# Fitting two helices to a VOC domain

How does a small protein hold on to a surface of oily side chains and exposed backbone? Nonpolar groups need covering, while polar groups that give up water need new partners. That is the problem posed by this site on a VOC domain-containing protein from Pseudomonadota, where strands are bordered by loops and a helix.

Target sequence: MKKPEIARMHVALAVQDLEAAIEEFTERLGAPPVVVAGGEYALFLVGCLNLSISEIPGQAGKLRHLGFEDTTSSEFTVETDDNGFMWERFTLPQQAQEINERWPGTDWTPSPEQLPTKG

The starting binder has 84 residues and meets the site with two helices: DESSDDYNELIYLFFDELISLFSELDRERAAAEEELRRLERRASSSASRREARELERALEKFNQAYVLKLLALLQRMIKKMEQQ

Computed backbone of the complex, before any changes:
Amino acid sequence: MKKPEIARMHVALAVQDLEAAIEEFTERLGAPPVVVAGGEYALFLVGCLNLSISEIPGQAGKLRHLGFEDTTSSEFTVETDDNGFMWERFTLPQQAQEINERWPGTDWTPSPEQLPTKG
Amino acid sequence: DESSDDYNELIYLFFDELISLFSELDRERAAAEEELRRLERRASSSASRREARELERALEKFNQAYVLKLLALLQRMIKKMEQQ
């Protein structure tokens, strides 16, 4: 019987200026983004954190959605809870597929080191 | 296995803490935005316009500080999970 296996918690934030935010977040998180797409989006994978930032001037600081990087997910899903929070559920390859479809020139594939390992 | 279940439970707890922080900060931002709209609608003295500009600058500073507070929480979560 498979149970949900959460590899990372996903948080998506809006920022004012992508390049400035990448600099700040890289310094504070201790690692650069694993992908930058379309000049608008960056993804950080740091320990248990799957953090995306999107350049949306005027909405800086807003939480866009939350989610689970779940190794048992069969497809990328989005649900909204009773409080209005959006929740995504995906494997890292599914997230990469979404990124590459949104920004076709990105062509990012997670490396083996970025994929979660089991015990 | 029990360590996987414990890990998931910690993730859920971190989400609860994050949501609580975000909701509090959003409420504060919304209240300030409402006050700014009220000041702008008055269309009155130069003092009223100065007050609106000052609140607008405070909102910009609040938004910048907001992201840092969220990052600090996320950094603590990462460190906590590494210790497990």

All structures and binding effects here are model predictions, not experimental findings. Each mutant changes the binder and is compared with the working design, the best so far.

## 1. What does Ile19 to Arg do in helix 1?

Result: Computed binding drops sharply, and the model finds no reliable pose. Ile19 rests against the target's Leu66, Phe85 and Trp87, a greasy patch that probably makes a poor home for a charge.

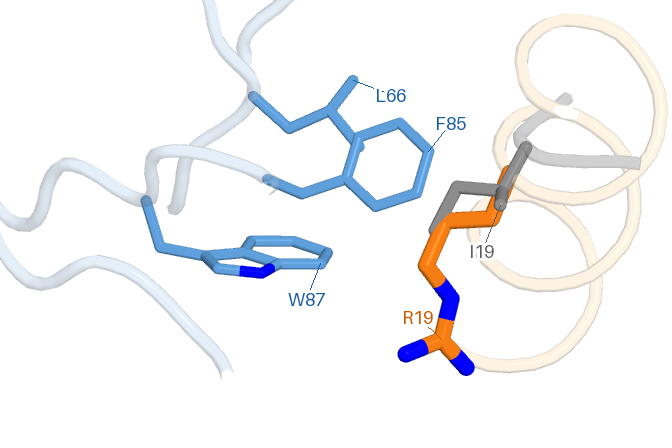
Ile19 to Arg beside Leu66, Phe85 and Trp87, with the old side chain gray, the new one orange and target residues blue. Throughout, dashed lines are the polar contacts of just the one model drawn; a bond that most other predictions lack is treated as absent in the text.

## 2. How do Ile11 to Arg, Phe15 to Leu and Val67 to Glu fare together?

Result: The mutant comes out far behind in the prediction, with no trustworthy placement. Originally, Ile11 and Phe15 share the target's Met9, while Val67 covers its Phe25. Two new charges on nonpolar ground are plausible culprits, but the three effects cannot be separated.

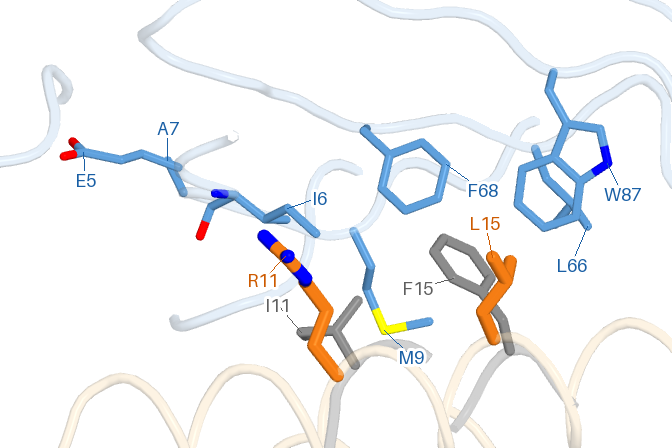
Phe15 to Leu and Ile11 to Arg, laid onto the earlier pose near target Ile6, Met9 and Phe68.

## 3. What about Tyr7 to Phe, Asn63 to Asp and Leu68 to Ile?

Result: Predicted affinity decreases greatly. Without a hydroxyl, Phe7 loses the hydrogen bond to the target's Ala7 backbone and leans on its Ile6 and Cys48. On helix 2, Asp63 settles against the target's Ala60 and Gly61, while Ile68 keeps target Arg28 but loses Glu24. The missing hydrogen bond may contribute.

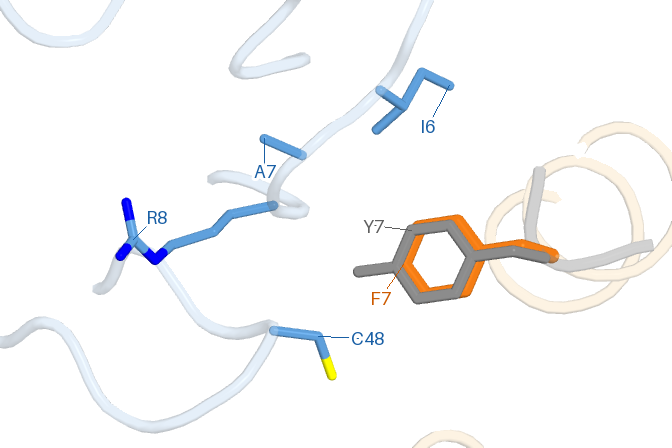
Tyr7 to Phe near target Ile6, Ala7 and Cys48.

## 4. What happens with Leu18 to Ser, Arg29 to Asn and Leu71 to Met?

Result: By the model, this mutant is much less likely to bind, and its pose is uncertain. Leu18 normally covers target Val11, Leu71 nestles among target Phe25, Arg28 and Leu29, and Arg29 only grazes a loop. Disturbing two leucine contacts could explain the loss.

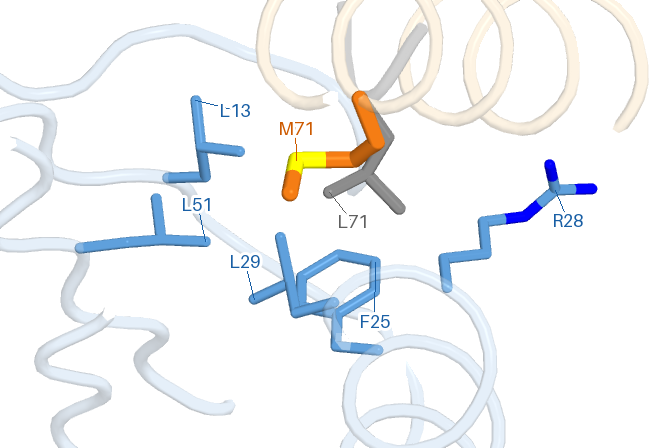
Leu71 to Met near target Phe25, Arg28 and Leu29.

## 5. What does Ser4 to Gln do at the start of helix 1?

Result: The modelled interaction gets stronger. Ser4 has no lasting contact, whereas the longer Gln lies against target Glu5 and hydrogen-bonds to the target's Ile6 backbone. The binder's Asn8 and Arg29 also gain backbone bonds, to target Ile6 and Ala60 respectively. Extra reach seems to secure this end of the helix, and Gln4 joins the working design.

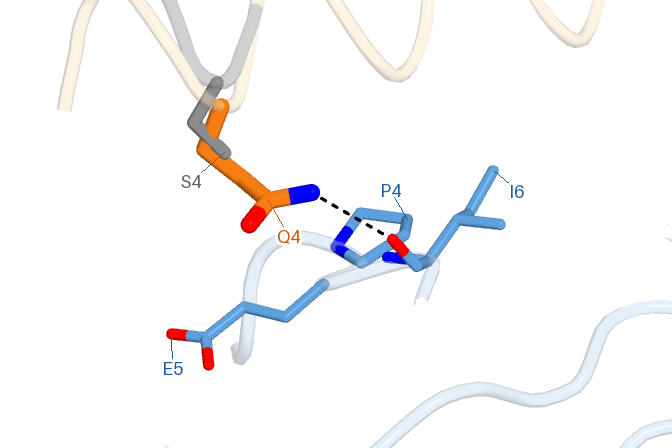
Ser4 to Gln beside target Pro4, Glu5 and Ile6.

## 6. How does Asn8 to Val fare, one turn along?

Result: Computed binding goes down. Val still touches target Ile6, but Asn's hydrogen bonds to the target backbone at Pro4 and Ile6 disappear. This spot appears to need a polar side chain.

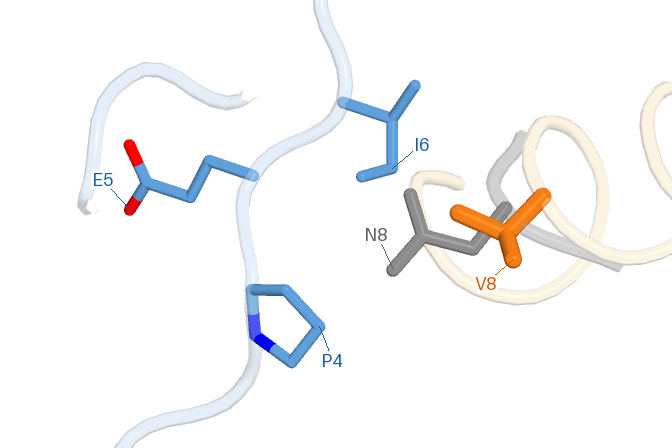
Asn8 to Val beside target Pro4, Glu5 and Ile6.

## 7. What does Ile78 to Met do in helix 2?

Result: The mutant comes out behind in the prediction. Both side chains touch target Val46 and Leu49, so local contacts do not explain it. Elsewhere, the binder's Arg29 loses its backbone bond, and Met's flexibility may also carry a cost.

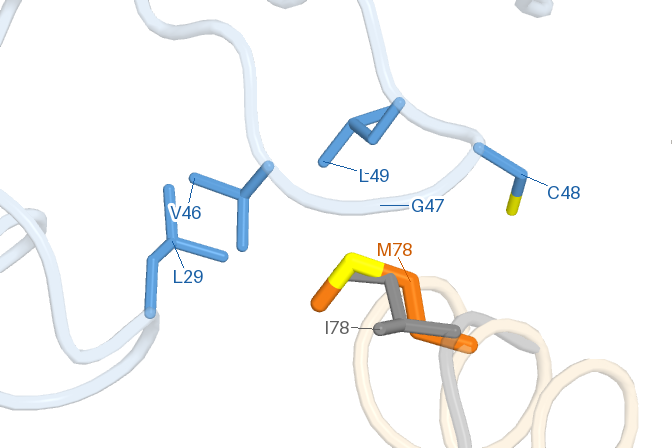
Ile78 to Met near target Val46 and Leu49.

## 8. What follows from Gln4 to Ser, Arg27 to Lys and Arg29 to Leu?

Result: The modelled interaction gets much weaker. Positions 4 and 29 lose their bonds to the target's Ile6 and Ala60 backbone, while position 27 has no stable contact either way. Undoing Gln4 likely accounts for part of the drop.

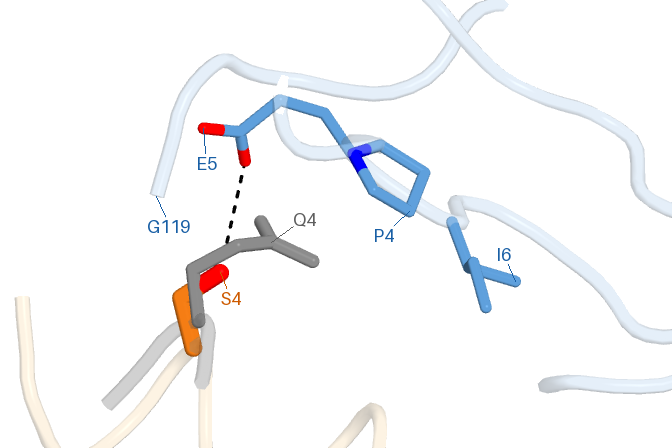
Gln4 to Ser near target Pro4, Glu5 and Ile6.

## 9. What does Phe15 to Tyr do in the middle of helix 1?

Result: Predicted affinity decreases steeply. Tyr keeps Phe's contacts with target Met9, Leu66, Phe68 and Trp87, and even adds hydrogen bonds to the target backbone at His10 and Gly67. Contacts alone do not explain this, though the hydroxyl may crowd the pocket or be costly to bury.

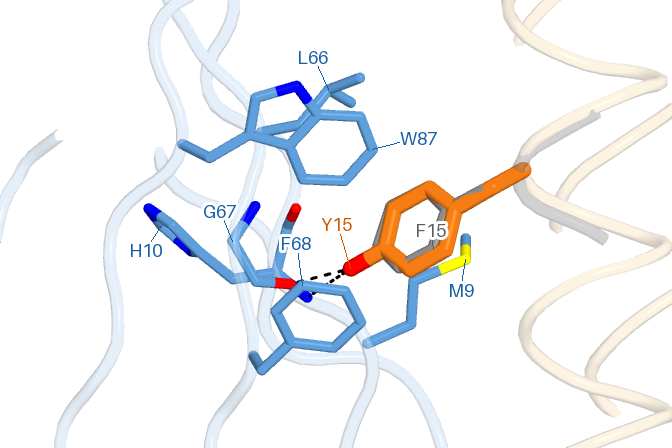
Phe15 to Tyr among target Met9, His10, Leu66, Gly67, Phe68 and Trp87.

## 10. How about Gln4 to Glu, Asp5 to Leu and Asn63 to Gly?

Result: Computed binding falls a long way. Glu4 keeps none of Gln's contacts, Leu5 cannot replace Asp's salt bridge to target Lys3, and the binder's Asn8 loses both backbone bonds. Position 63 remains marginal. The start of helix 1 seems to lose its polar grip.

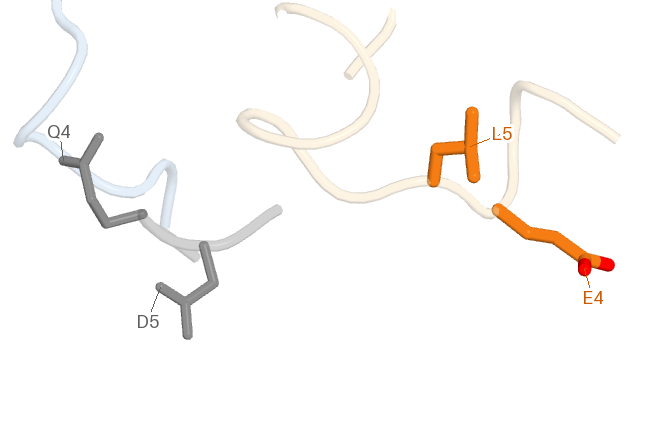
Gln4 to Glu and Asp5 to Leu, with the old binder laid onto the new pose and no target residue near enough to draw.

## 11. What does Arg29 to Met do alone?

Result: Binding becomes less likely, by the model. Met retains much of Arg's length but cannot donate its hydrogen bond to the target's Ala60 backbone. The binder's Asn63 picks up a bond there, apparently without making up the difference.

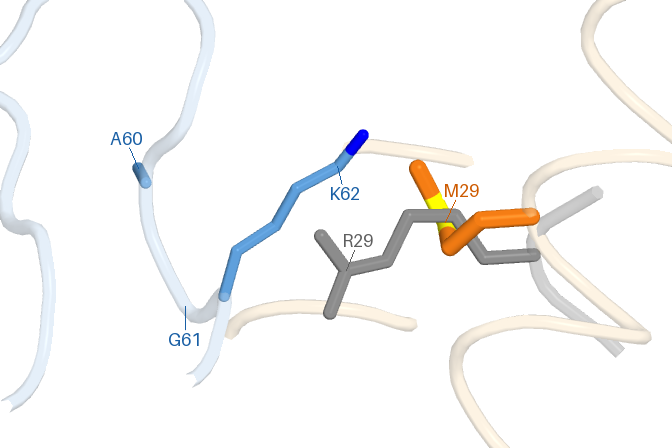
Arg29 to Met near target Ala60, Gly61 and Lys62.

## 12. What happens when Ile19 to Arg comes with Ser23 to Ala and Leu70 to Ser?

Result: The prediction puts this mutant far behind. Arg19 forms a salt bridge with target Asp81 and still touches its Leu66 and Trp87, but loses Phe85. Positions 23 and 70 have only faint contacts to give up. As in the first mutant, a charge seems ill suited to this patch.

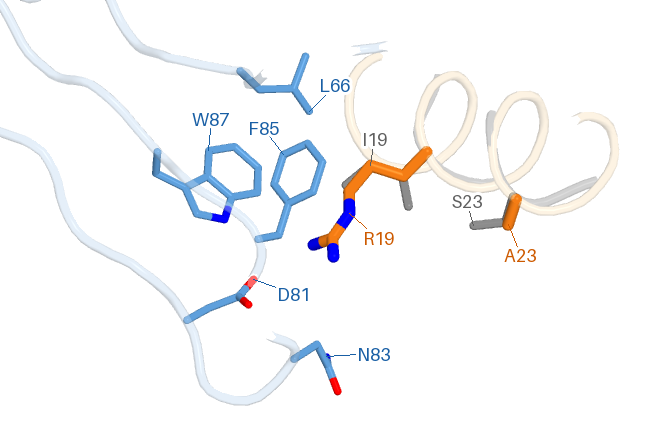
Ile19 to Arg and Ser23 to Ala near target Leu66, Asp81, Phe85 and Trp87.

## 13. What does Phe15 to Ala do?

Result: Predicted affinity stays about the same, and Phe15 is retained. Ala keeps target Met9 and Trp87 but loses Leu66 and Phe68. The binder's Ile11 and Leu18 gain contacts with target Phe68 and Met9 respectively, perhaps compensating. This pocket seems to accept a smaller side chain more readily than an added hydroxyl.

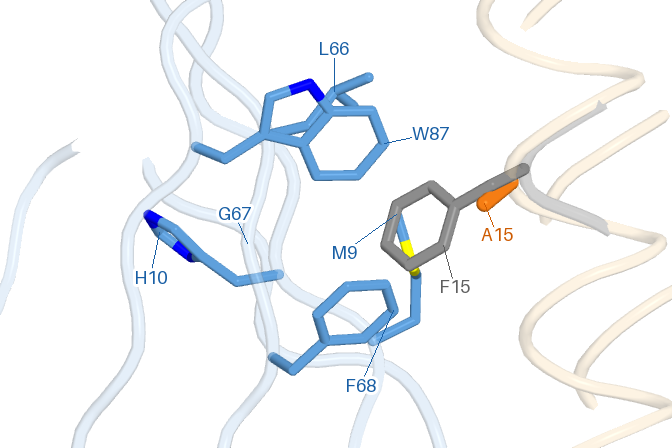
Phe15 to Ala among target Met9, Leu66, Phe68 and Trp87.

## 14. How does Arg29 to Leu fare by itself?

Result: The modelled interaction gets weaker. Leu touches target Lys62, which also gains a salt bridge with the binder's Glu33, but the bond to target Ala60 is gone. As with Met, a nonpolar side chain appears a poor substitute for a hydrogen-bond donor.

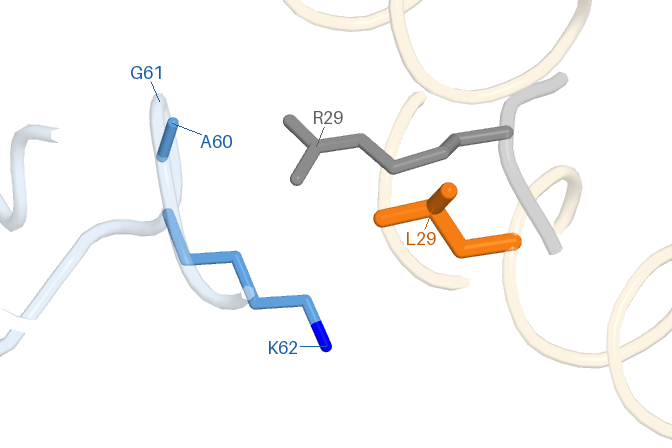
Arg29 to Leu near target Ala60, Gly61 and Lys62.

## 15. What do Ile19 to Leu, Phe22 to Tyr and Val67 to Ile do together?

Result: This mutant comes out ahead in the prediction. Leu19 preserves all three nonpolar contacts. Tyr22 keeps target Leu63, bonds to its backbone, and trades target Leu13 for Lys62 and Phe85. The larger Ile67 extends from target Phe25 to Ala60 and Gly61. A closer fit around this loop may explain the gain, though no single mutation can be credited. All three enter the working design.

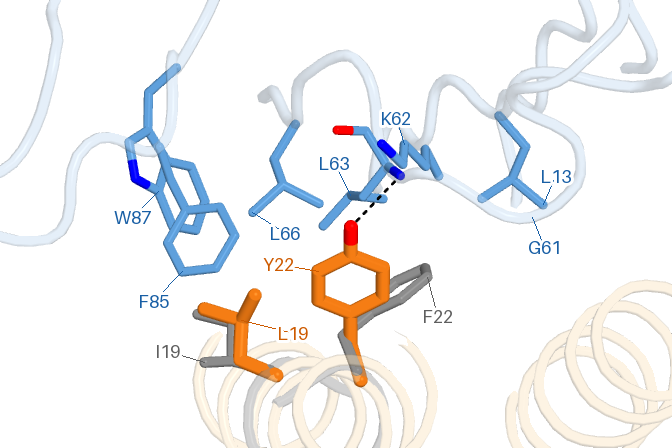
Phe22 to Tyr and Ile19 to Leu near target Lys62, Leu63, Leu66, Phe85 and Trp87.

## 16. What about Ala52 to Val, Leu68 to Asp and Ala72 to Asp in helix 2?

Result: Computed binding is essentially unchanged, so the mutations are not kept. Both aspartates form salt bridges with target Arg28, but Asp68 replaces Leu's packing and sits near the like-charged target Glu24. Position 52 stays out of contact. The gains and costs may cancel.

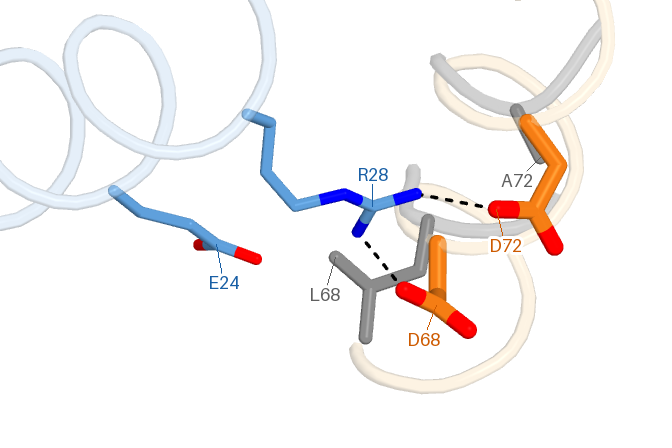
Leu68 to Asp and Ala72 to Asp beside target Glu24 and Arg28.

## What this target wants

The best design is mutant 15, carrying Ser4 to Gln, Ile19 to Leu, Phe22 to Tyr and Val67 to Ile. Its predicted binding is far better than the starting design's, and its interface is modelled with confidence.

Final sequence: DESQDDYNELIYLFFDELLSLYSELDRERAAAEEELRRLERRASSSASRREARELERALEKFNQAYILKLLALLQRMIKKMEQQ

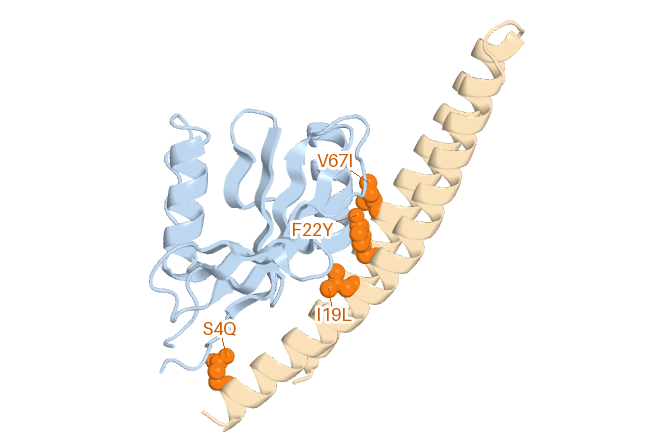
The final complex, with the target pale blue, the binder pale orange and the changed side chains as orange spheres.

The predictions favor a nonpolar center. Binder positions 11, 15, 18 and 19 cover the target's strands, while 67, 71, 74 and 78 continue that face along helix 2. Leu or Ile suits 19, Phe or Ala suits 15, and Ile is preferred to Met at 78.

Around that center, they favor side chains that hydrogen-bond to the target's loop backbone: the binder's Gln4, Asn8 and Arg29, and probably Tyr7 and Tyr22, which were changed only in combination.

The choices to avoid, by the model, are Arg at 19, Tyr at 15 and nonpolar replacements at 8 or 29. Extra salt bridges to target Arg28 bring no net predicted gain in the combination tried, so a new polar contact is best judged alongside what it replaces.